Editing a nanobody against a DUF6314 protein

An arginine stands out from one strand of the target site, a long, positively charged side chain in largely aromatic and nonpolar surroundings. The target is a DUF6314 domain-containing protein from Rhodobacterales, and the binder is a nanobody. All structures and binding outcomes here are computer predictions, not measurements.

Target sequence: MLTLADFAGTWRLHRTIEDHLGPPGRFEGVASLRPEGDGLRYREDGVLRLGDGPAMAAHRDYLWHHAGDLIEVRFPDGRPFHAFRPEGCAPGTDHPCGLDLYRVTYDVTAWPAWGTEWVVTGPAKDYRMRSAYRRA

Starting nanobody: QVQLQESGGGLVQAGGSLRLSCAASGNIIDSYDMGWYRQAPGKEREFVAAIFYDDLLIYADSVKGRFTISRDNAKNTVYLQMNSLKPEDTAVYYCASDYPKYWGQGTQVTVSS

Modelled complex:
């Protein structure tokens, strides 16, 4: 089983978005996980394209901490987002928000390559995001 | 039903700063993807910036490094901090949601040389 420290460092990040209600998307960039407090600050920076549209600068941040055997992921303001077990290919905790549902799977079976899949459903949302991480 | 109200527009000198606010009805800012768009006279509406539920922030190339989108979930408000303003940023700025798709009435930003 991996620990929080195993994720530390810089990762090349490729993401695809399969959207049933909008254009498909691609993201290419870099993710970093660096010590902050008693956890890691996750930061990704890159370029997003939707369909044939223009390139858009994109970034996001999360906070990662141990929660027993799990890794908890929070938004930068400290609100909880989800948690996952850093082993095998396993679903993280669901995150309902309003009428939408955010579901994630973490796959560390090919470590140090790892990935996530988000499936998001709601009245105006129906998309799947797959992210692949490789050490930079 | 979502209702959006922009504020904070006005006249500002080139190189200056302005902060736009978008207040939403109900407690929806942390649940909806939100964005800023602008329209200059004689031009089509163009994308400026967006903030998604998962805190992904995206920016048009013309404003990256100068504009910052943010939200305050407690105040149910999305902000656009605009720095290093240029005359080319003169436009009516609109706040918009993704579901249902709603537009605010817009707020005028005028950047004088």

Numbering runs sequentially along each chain, without an antibody scheme. At the start, the binder's CDR2 runs alongside a target strand, hydrogen bonding backbone to backbone with target A57 and H59, while binder D54 forms a salt bridge with that arginine, R60. Each step edits the template, meaning the best binder so far, and is judged against it.

Step 1 makes Y32->K in CDR1 and L57->I in CDR2. Y32 has no lasting contact, while L57 rests against target H59 and bonds to its backbone. The pair is predicted to be beneficial and becomes the template. I57 does what leucine did, K32 finds no steady partner, and binder Y99 loses its packing against target A124. These contacts do not explain the gain.

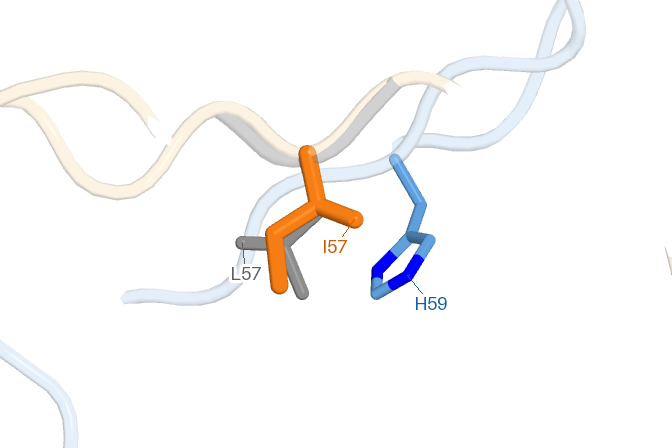
Binder edit L57->I beside target H59, with the old side chain gray, the new one orange and the target residue blue. These views use one predicted model apiece and draw its polar contacts as dashes; only those that persist from model to model count as bonds in the text.

Step 2 combines I57->L, I58->F and Y59->L. I57 and Y59 pair with the backbone of target H59 and A57, and I58 nestles against target L48, M56 and A58. The prediction is strongly deleterious, and the template stays. No reliable bound arrangement emerges. Since the starting binder accommodates L57, suspicion falls on the other edits, perhaps chiefly on a phenylalanine too bulky for the space isoleucine fills.

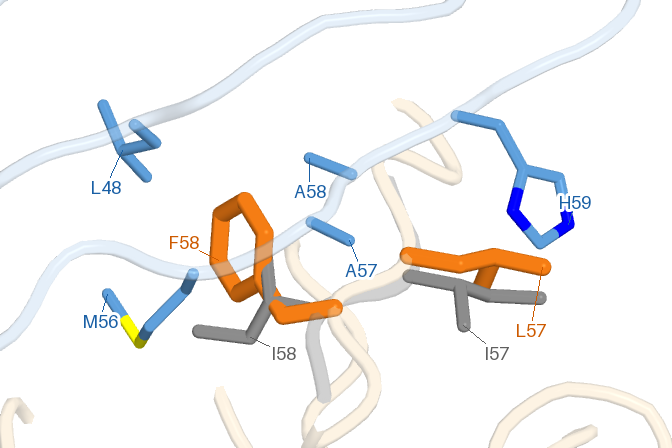
Binder edits I58->F and I57->L with target L48, M56, A57, A58 and H59.

Step 3 tries L56->F and Y59->D, where L56 lies against target R60 and Y59 bonds to target A57. This is predicted to be strongly deleterious and is dropped. F56 reaches target F27, L48, A58 and R60, and D59 keeps the backbone bond. Wider contact need not mean a better fit: the ring may crowd the strand, or the new charge may be poorly placed.

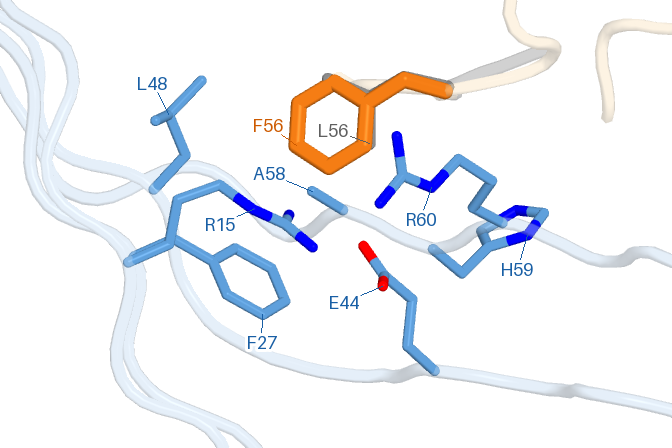
Binder edit L56->F among target F27, L48, A58 and R60.

Step 4 brings I29->V and Y53->W. I29 grazes target C97, while Y53 sits against target F75, H95, C97 and Y102 and hydrogen bonds to H95. The result is predicted to be beneficial, and both edits are carried forward. W53 lies among target F81, Y102, W118, V120 and M129 and hydrogen bonds to target Y127, and V29 meets target G98. The larger indole ring plausibly fills this aromatic pocket better while still offering a hydrogen bond donor, although V29 may share the credit.

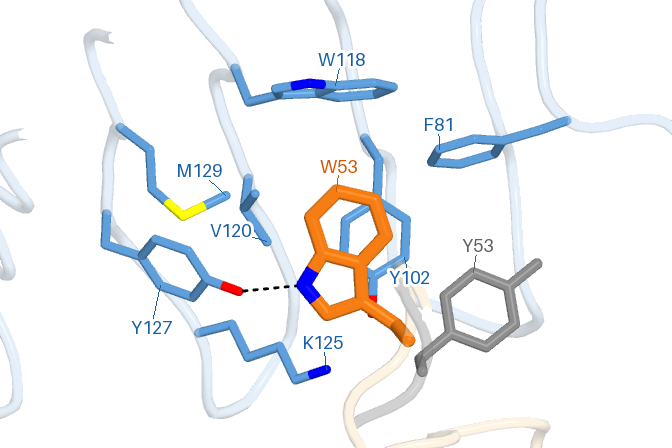
Binder edit Y53->W among target F81, Y102, W118, V120, Y127 and M129.

Step 5 pairs D55->V with Y59->I. D55 leans on target F75, and Y59 holds the backbone of target A57. A strongly deleterious effect is predicted, leaving the template unchanged. V55 touches target Y62, F75 and P76, and I59 retains the backbone bond. However, binder W53 loses target V120 and M129, and binder D54 loses target F81. Both new side chains branch close to the backbone, and either might distort CDR2.

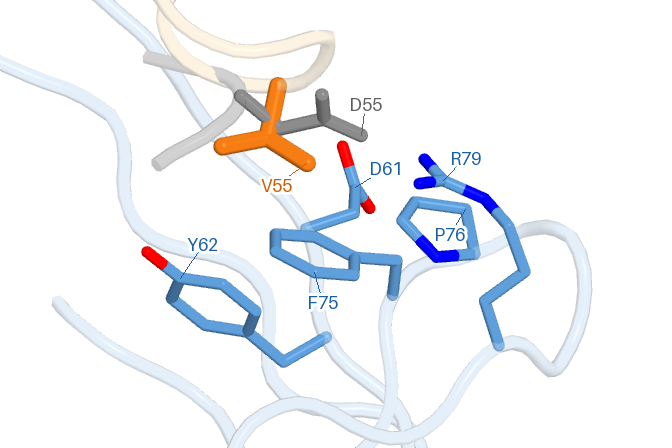
Binder edit D55->V near target Y62, F75 and P76.

Step 6 makes F52->L, D55->G and, in CDR3, Y99->R. F52 has no steady partner, D55 rests on target F75, and Y99 only skims target D19, L21, G22 and P23. Together they are predicted to be beneficial, and all three enter the template. R99 forms a salt bridge with target D19, G55 makes only glancing contact, and L52 stays unengaged. The new charge pair is an appealing explanation, but glycine may also ease the CDR2 turn, and the effects cannot be separated.

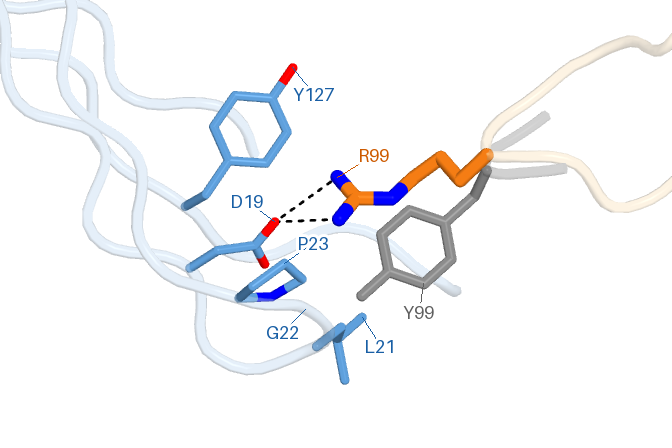
Binder edit Y99->R near target D19, L21, G22 and P23.

Step 7 tests D30->Q and K32->L, whose old side chains brush target R79 and D100, respectively. The change is predicted to be neutral and is not kept. Q30 hydrogen bonds to target R79, and L32 has no stable contact. A bond at the rim may do little more than replace one with water.

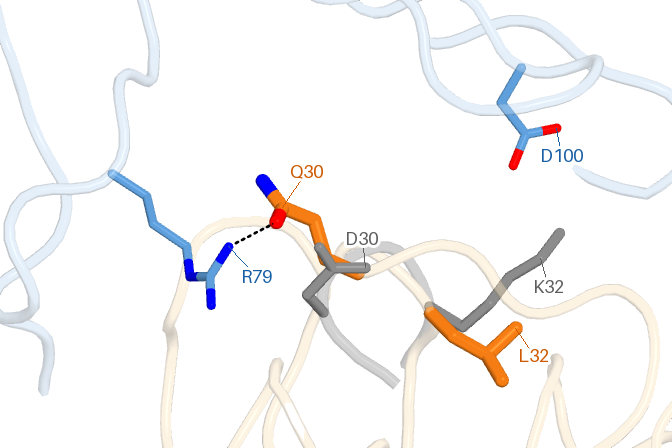
Binder edits D30->Q and K32->L with target R79 and D100.

Step 8 combines D30->L, S31->D and D54->P. D30 is just within reach of target R79, and S31 touches target C97. D54 bridges to target R60, makes a backbone hydrogen bond to target Y62 and rests on target F81. The set is predicted to be strongly deleterious and is discarded. L30 and D31 both engage target R79, the latter by a salt bridge. P54 keeps the bond to target Y62 but cannot pair with R60, and binder W53 loses target W118 and Y127. Proline probably costs both a charge pair and the seating of its neighbor, though it is not tested alone.

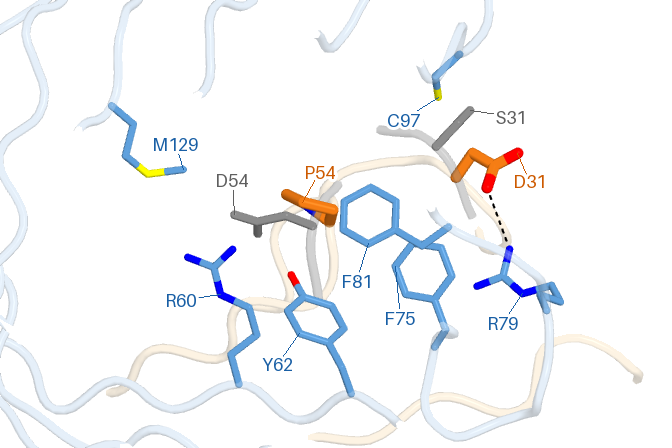
Binder edits D54->P and S31->D with target R60, Y62, F75, R79, F81 and C97.

Step 9 makes D54->E and R99->H, at residues that form salt bridges with target R60 and D19, respectively. The predicted effect is deleterious, so the template stands. E54 reproduces the aspartate's contacts, whereas H99 only grazes target D19 and A124. Histidine is shorter than arginine and mostly uncharged, so the lost bridge is the likelier cause, although glutamate's extra length could also strain the fit.

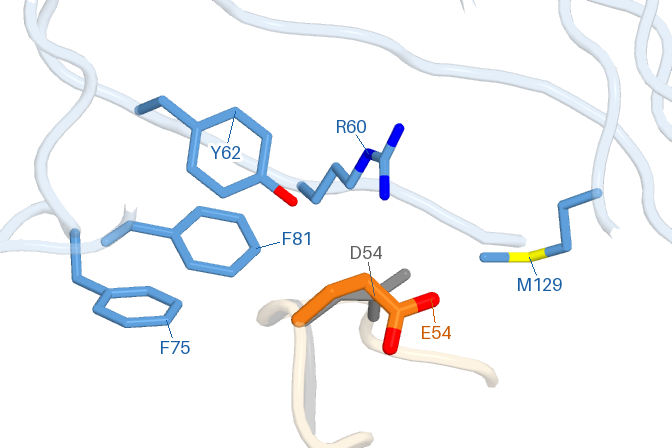
Binder edit D54->E with target R60, Y62 and F81.

Step 10 tries S31->H and L56->V. S31 contacts target C97, and L56 spans target A58, H59 and R60. These edits are predicted to be deleterious and are left behind. H31 still meets target C97 and binder D30 gains a salt bridge to target R79, but V56 reaches only target R60. Valine may be too short to cover the strand, though a cost from histidine is also possible.

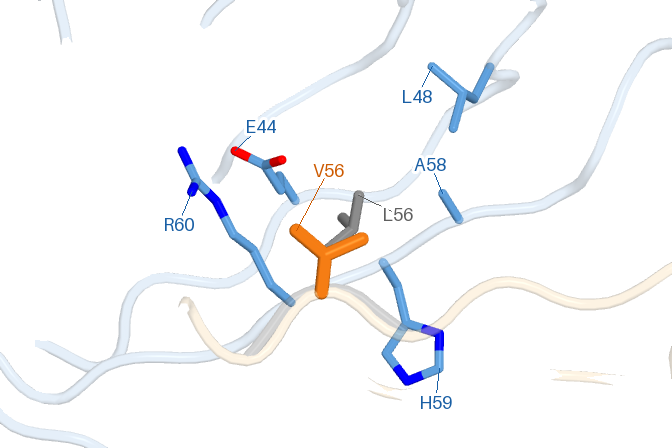
Binder edit L56->V beside target A58, H59 and R60.

Step 11 introduces S31->D and G55->A. S31 sits on target C97, while G55 lightly touches target H59, R60 and F75. The prediction is neutral, and the template is retained. D31 trades target C97 for a salt bridge with R79, A55 settles against target F75, and binder W53 regains target M129. Tolerance of D31 here strengthens the case against proline in step 8.

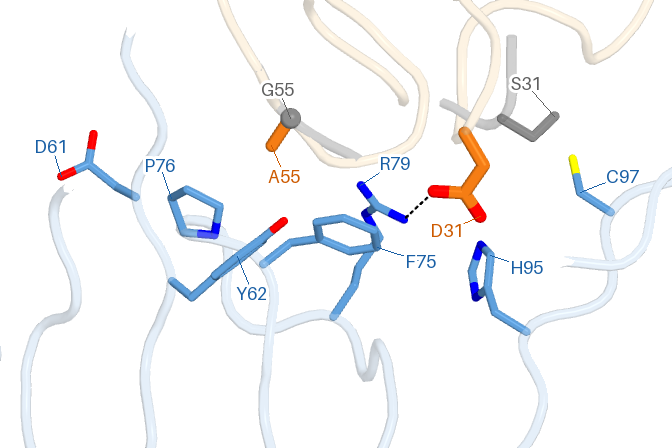
Binder edits G55->A and S31->D with target F75, R79 and C97.

Step 12 joins G55->A to I57->R. G55 has only its faint contacts, and I57 lies along target H59. The pair is predicted to be neutral and is not adopted. A55 again meets target F75, and R57 preserves both the packing and the backbone bond with target H59. An interaction made through the backbone probably explains why such different side chains serve.

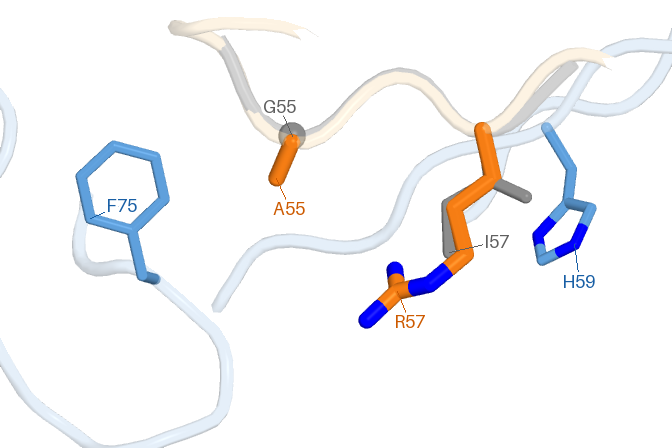
Binder edits I57->R and G55->A with target H59 and F75.

Step 13 makes K32->N and L56->I. K32 skims target D100, and L56 covers target A58, H59 and R60. With a neutral outcome predicted, the template carries on. N32 has no steady partner, and I56 holds target A58 and R60. Alongside the valine and phenylalanine variants, this suggests that binder position 56 suits a side chain of about leucine's size.

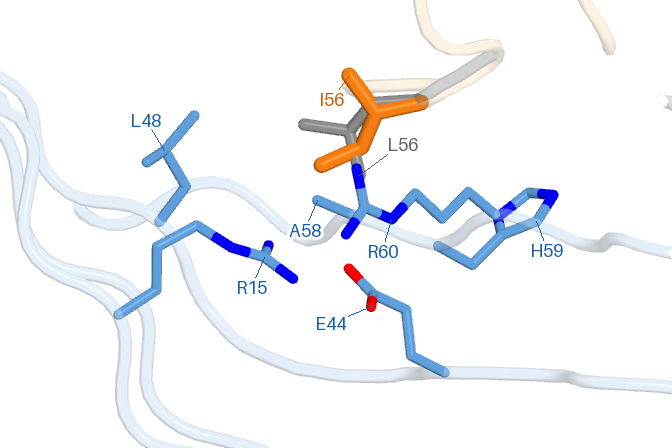
Binder edit L56->I beside target A58, H59 and R60.

Step 14 tests D30->Y and G55->R. D30 makes marginal contact with target R79, as G55 does with target H59, R60 and F75. The effect is predicted to be neutral, and neither edit is kept. Y30 hardly engages target R79, R55 lies against target F75, and binder D54 loses its packing on target F81. Binder position 55 apparently has room for a long, flexible side chain.

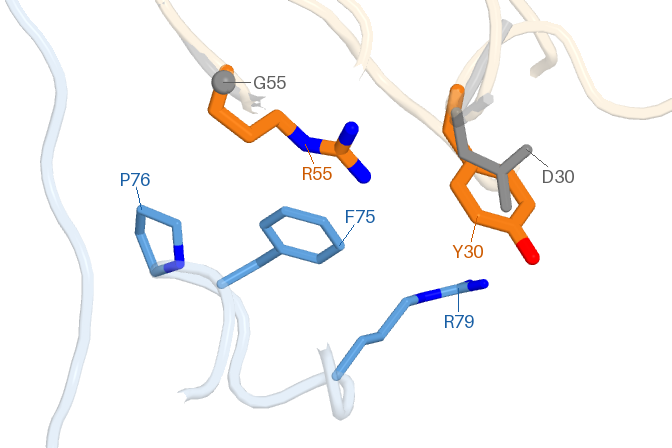
Binder edits G55->R and D30->Y with target F75, P76 and R79.

Step 15 brings D30->E and I57->M, where D30 brushes target R79 and I57 pairs with target H59. This comes out as neutral in the prediction, so the template stays. E30 packs against target R79 and forms a salt bridge with it, and M57 keeps isoleucine's contacts. Engaging that loop arginine again brings no evident gain, perhaps because it is mobile and well hydrated.

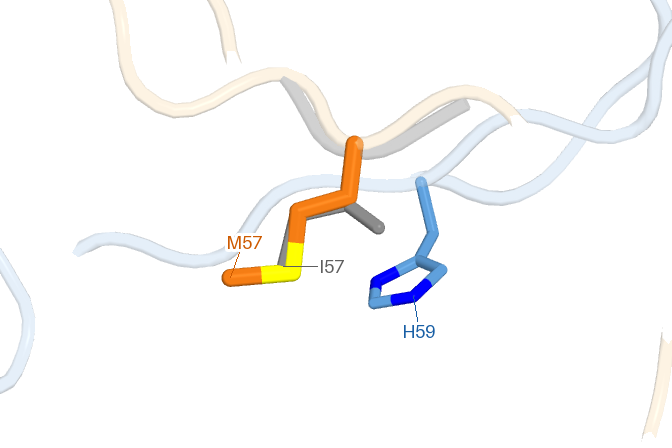
Binder edit I57->M beside target H59.

Step 16 pairs S31->A with Y59->L. S31 touches target C97, and Y59 bonds to the backbone of target A57. The edits are predicted to be neutral and are set aside. Both contacts survive, so the tyrosine ring seems dispensable when leucine replaces it. That points to I58->F as the likeliest source of trouble in step 2.

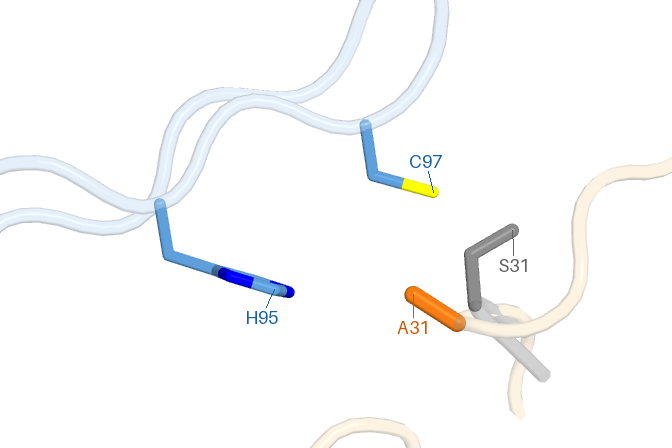
Binder edit S31->A near target H95 and C97.

Step 17 makes G55->V and R99->Y. G55 skirts target H59, R60 and F75, and R99 bridges to target D19. The combination is predicted to be strongly deleterious and is not kept. The complex cannot be modelled with confidence, leaving no contacts to read. Tyrosine cannot form the salt bridge, but earlier templates dock with Y99, so valine probably contributes. As in step 5, its branching near the backbone may not suit the turn.

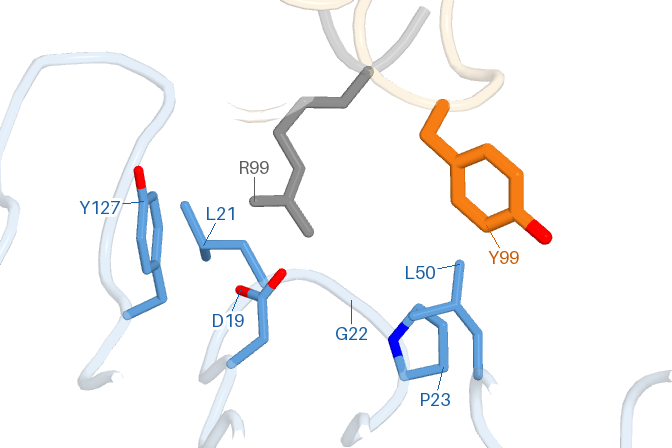
Binder edit R99->Y with target D19, L21, G22 and P23.

The best design is the template from step 6, carrying I29->V, Y32->K, F52->L, Y53->W, D55->G, L57->I and Y99->R. It is predicted to bind far better than the start, and its interface is modelled with confidence.

Final nanobody: QVQLQESGGGLVQAGGSLRLSCAASGNIVDSKDMGWYRQAPGKEREFVAAILWDGLIIYADSVKGRFTISRDNAKNTVYLQMNSLKPEDTAVYYCASDRPKYWGQGTQVTVSS

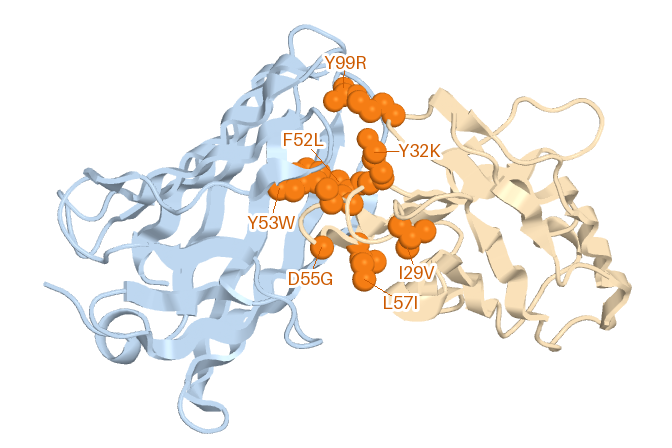
The whole final complex, with the target pale blue, the binder pale orange and side chains that differ from the start as orange spheres.

The predictions favor a binder that grips this target mainly through CDR2. They favor tryptophan at binder position 53, set among target F81, H95, Y102, W118 and V120 and hydrogen bonded to Y127, with aspartate at binder position 54 facing target R60. Binder positions 56 and 58 suit medium aliphatic side chains, leucine over target A58 to R60 and isoleucine against target L48 and M56, while binder positions 57 and 59 supply the backbone pairing. Outside CDR2, arginine at binder position 99 is favored opposite target D19, and the binder's framework residues F47 and K64 rest on target M56 and A57.

Because the edits come in groups, preferences at single positions remain inferences. On the binder, positions 30, 31, 32 and 57 accept several kinds of side chain, position 55 takes glycine, alanine or arginine, and extra bonds to target R79 bring no predicted gain. The predictions favor avoiding proline at 54, valine at 55 or 56, phenylalanine at 56 or 58, loss of the positive charge at 99 and, less certainly, aspartate or isoleucine at 59.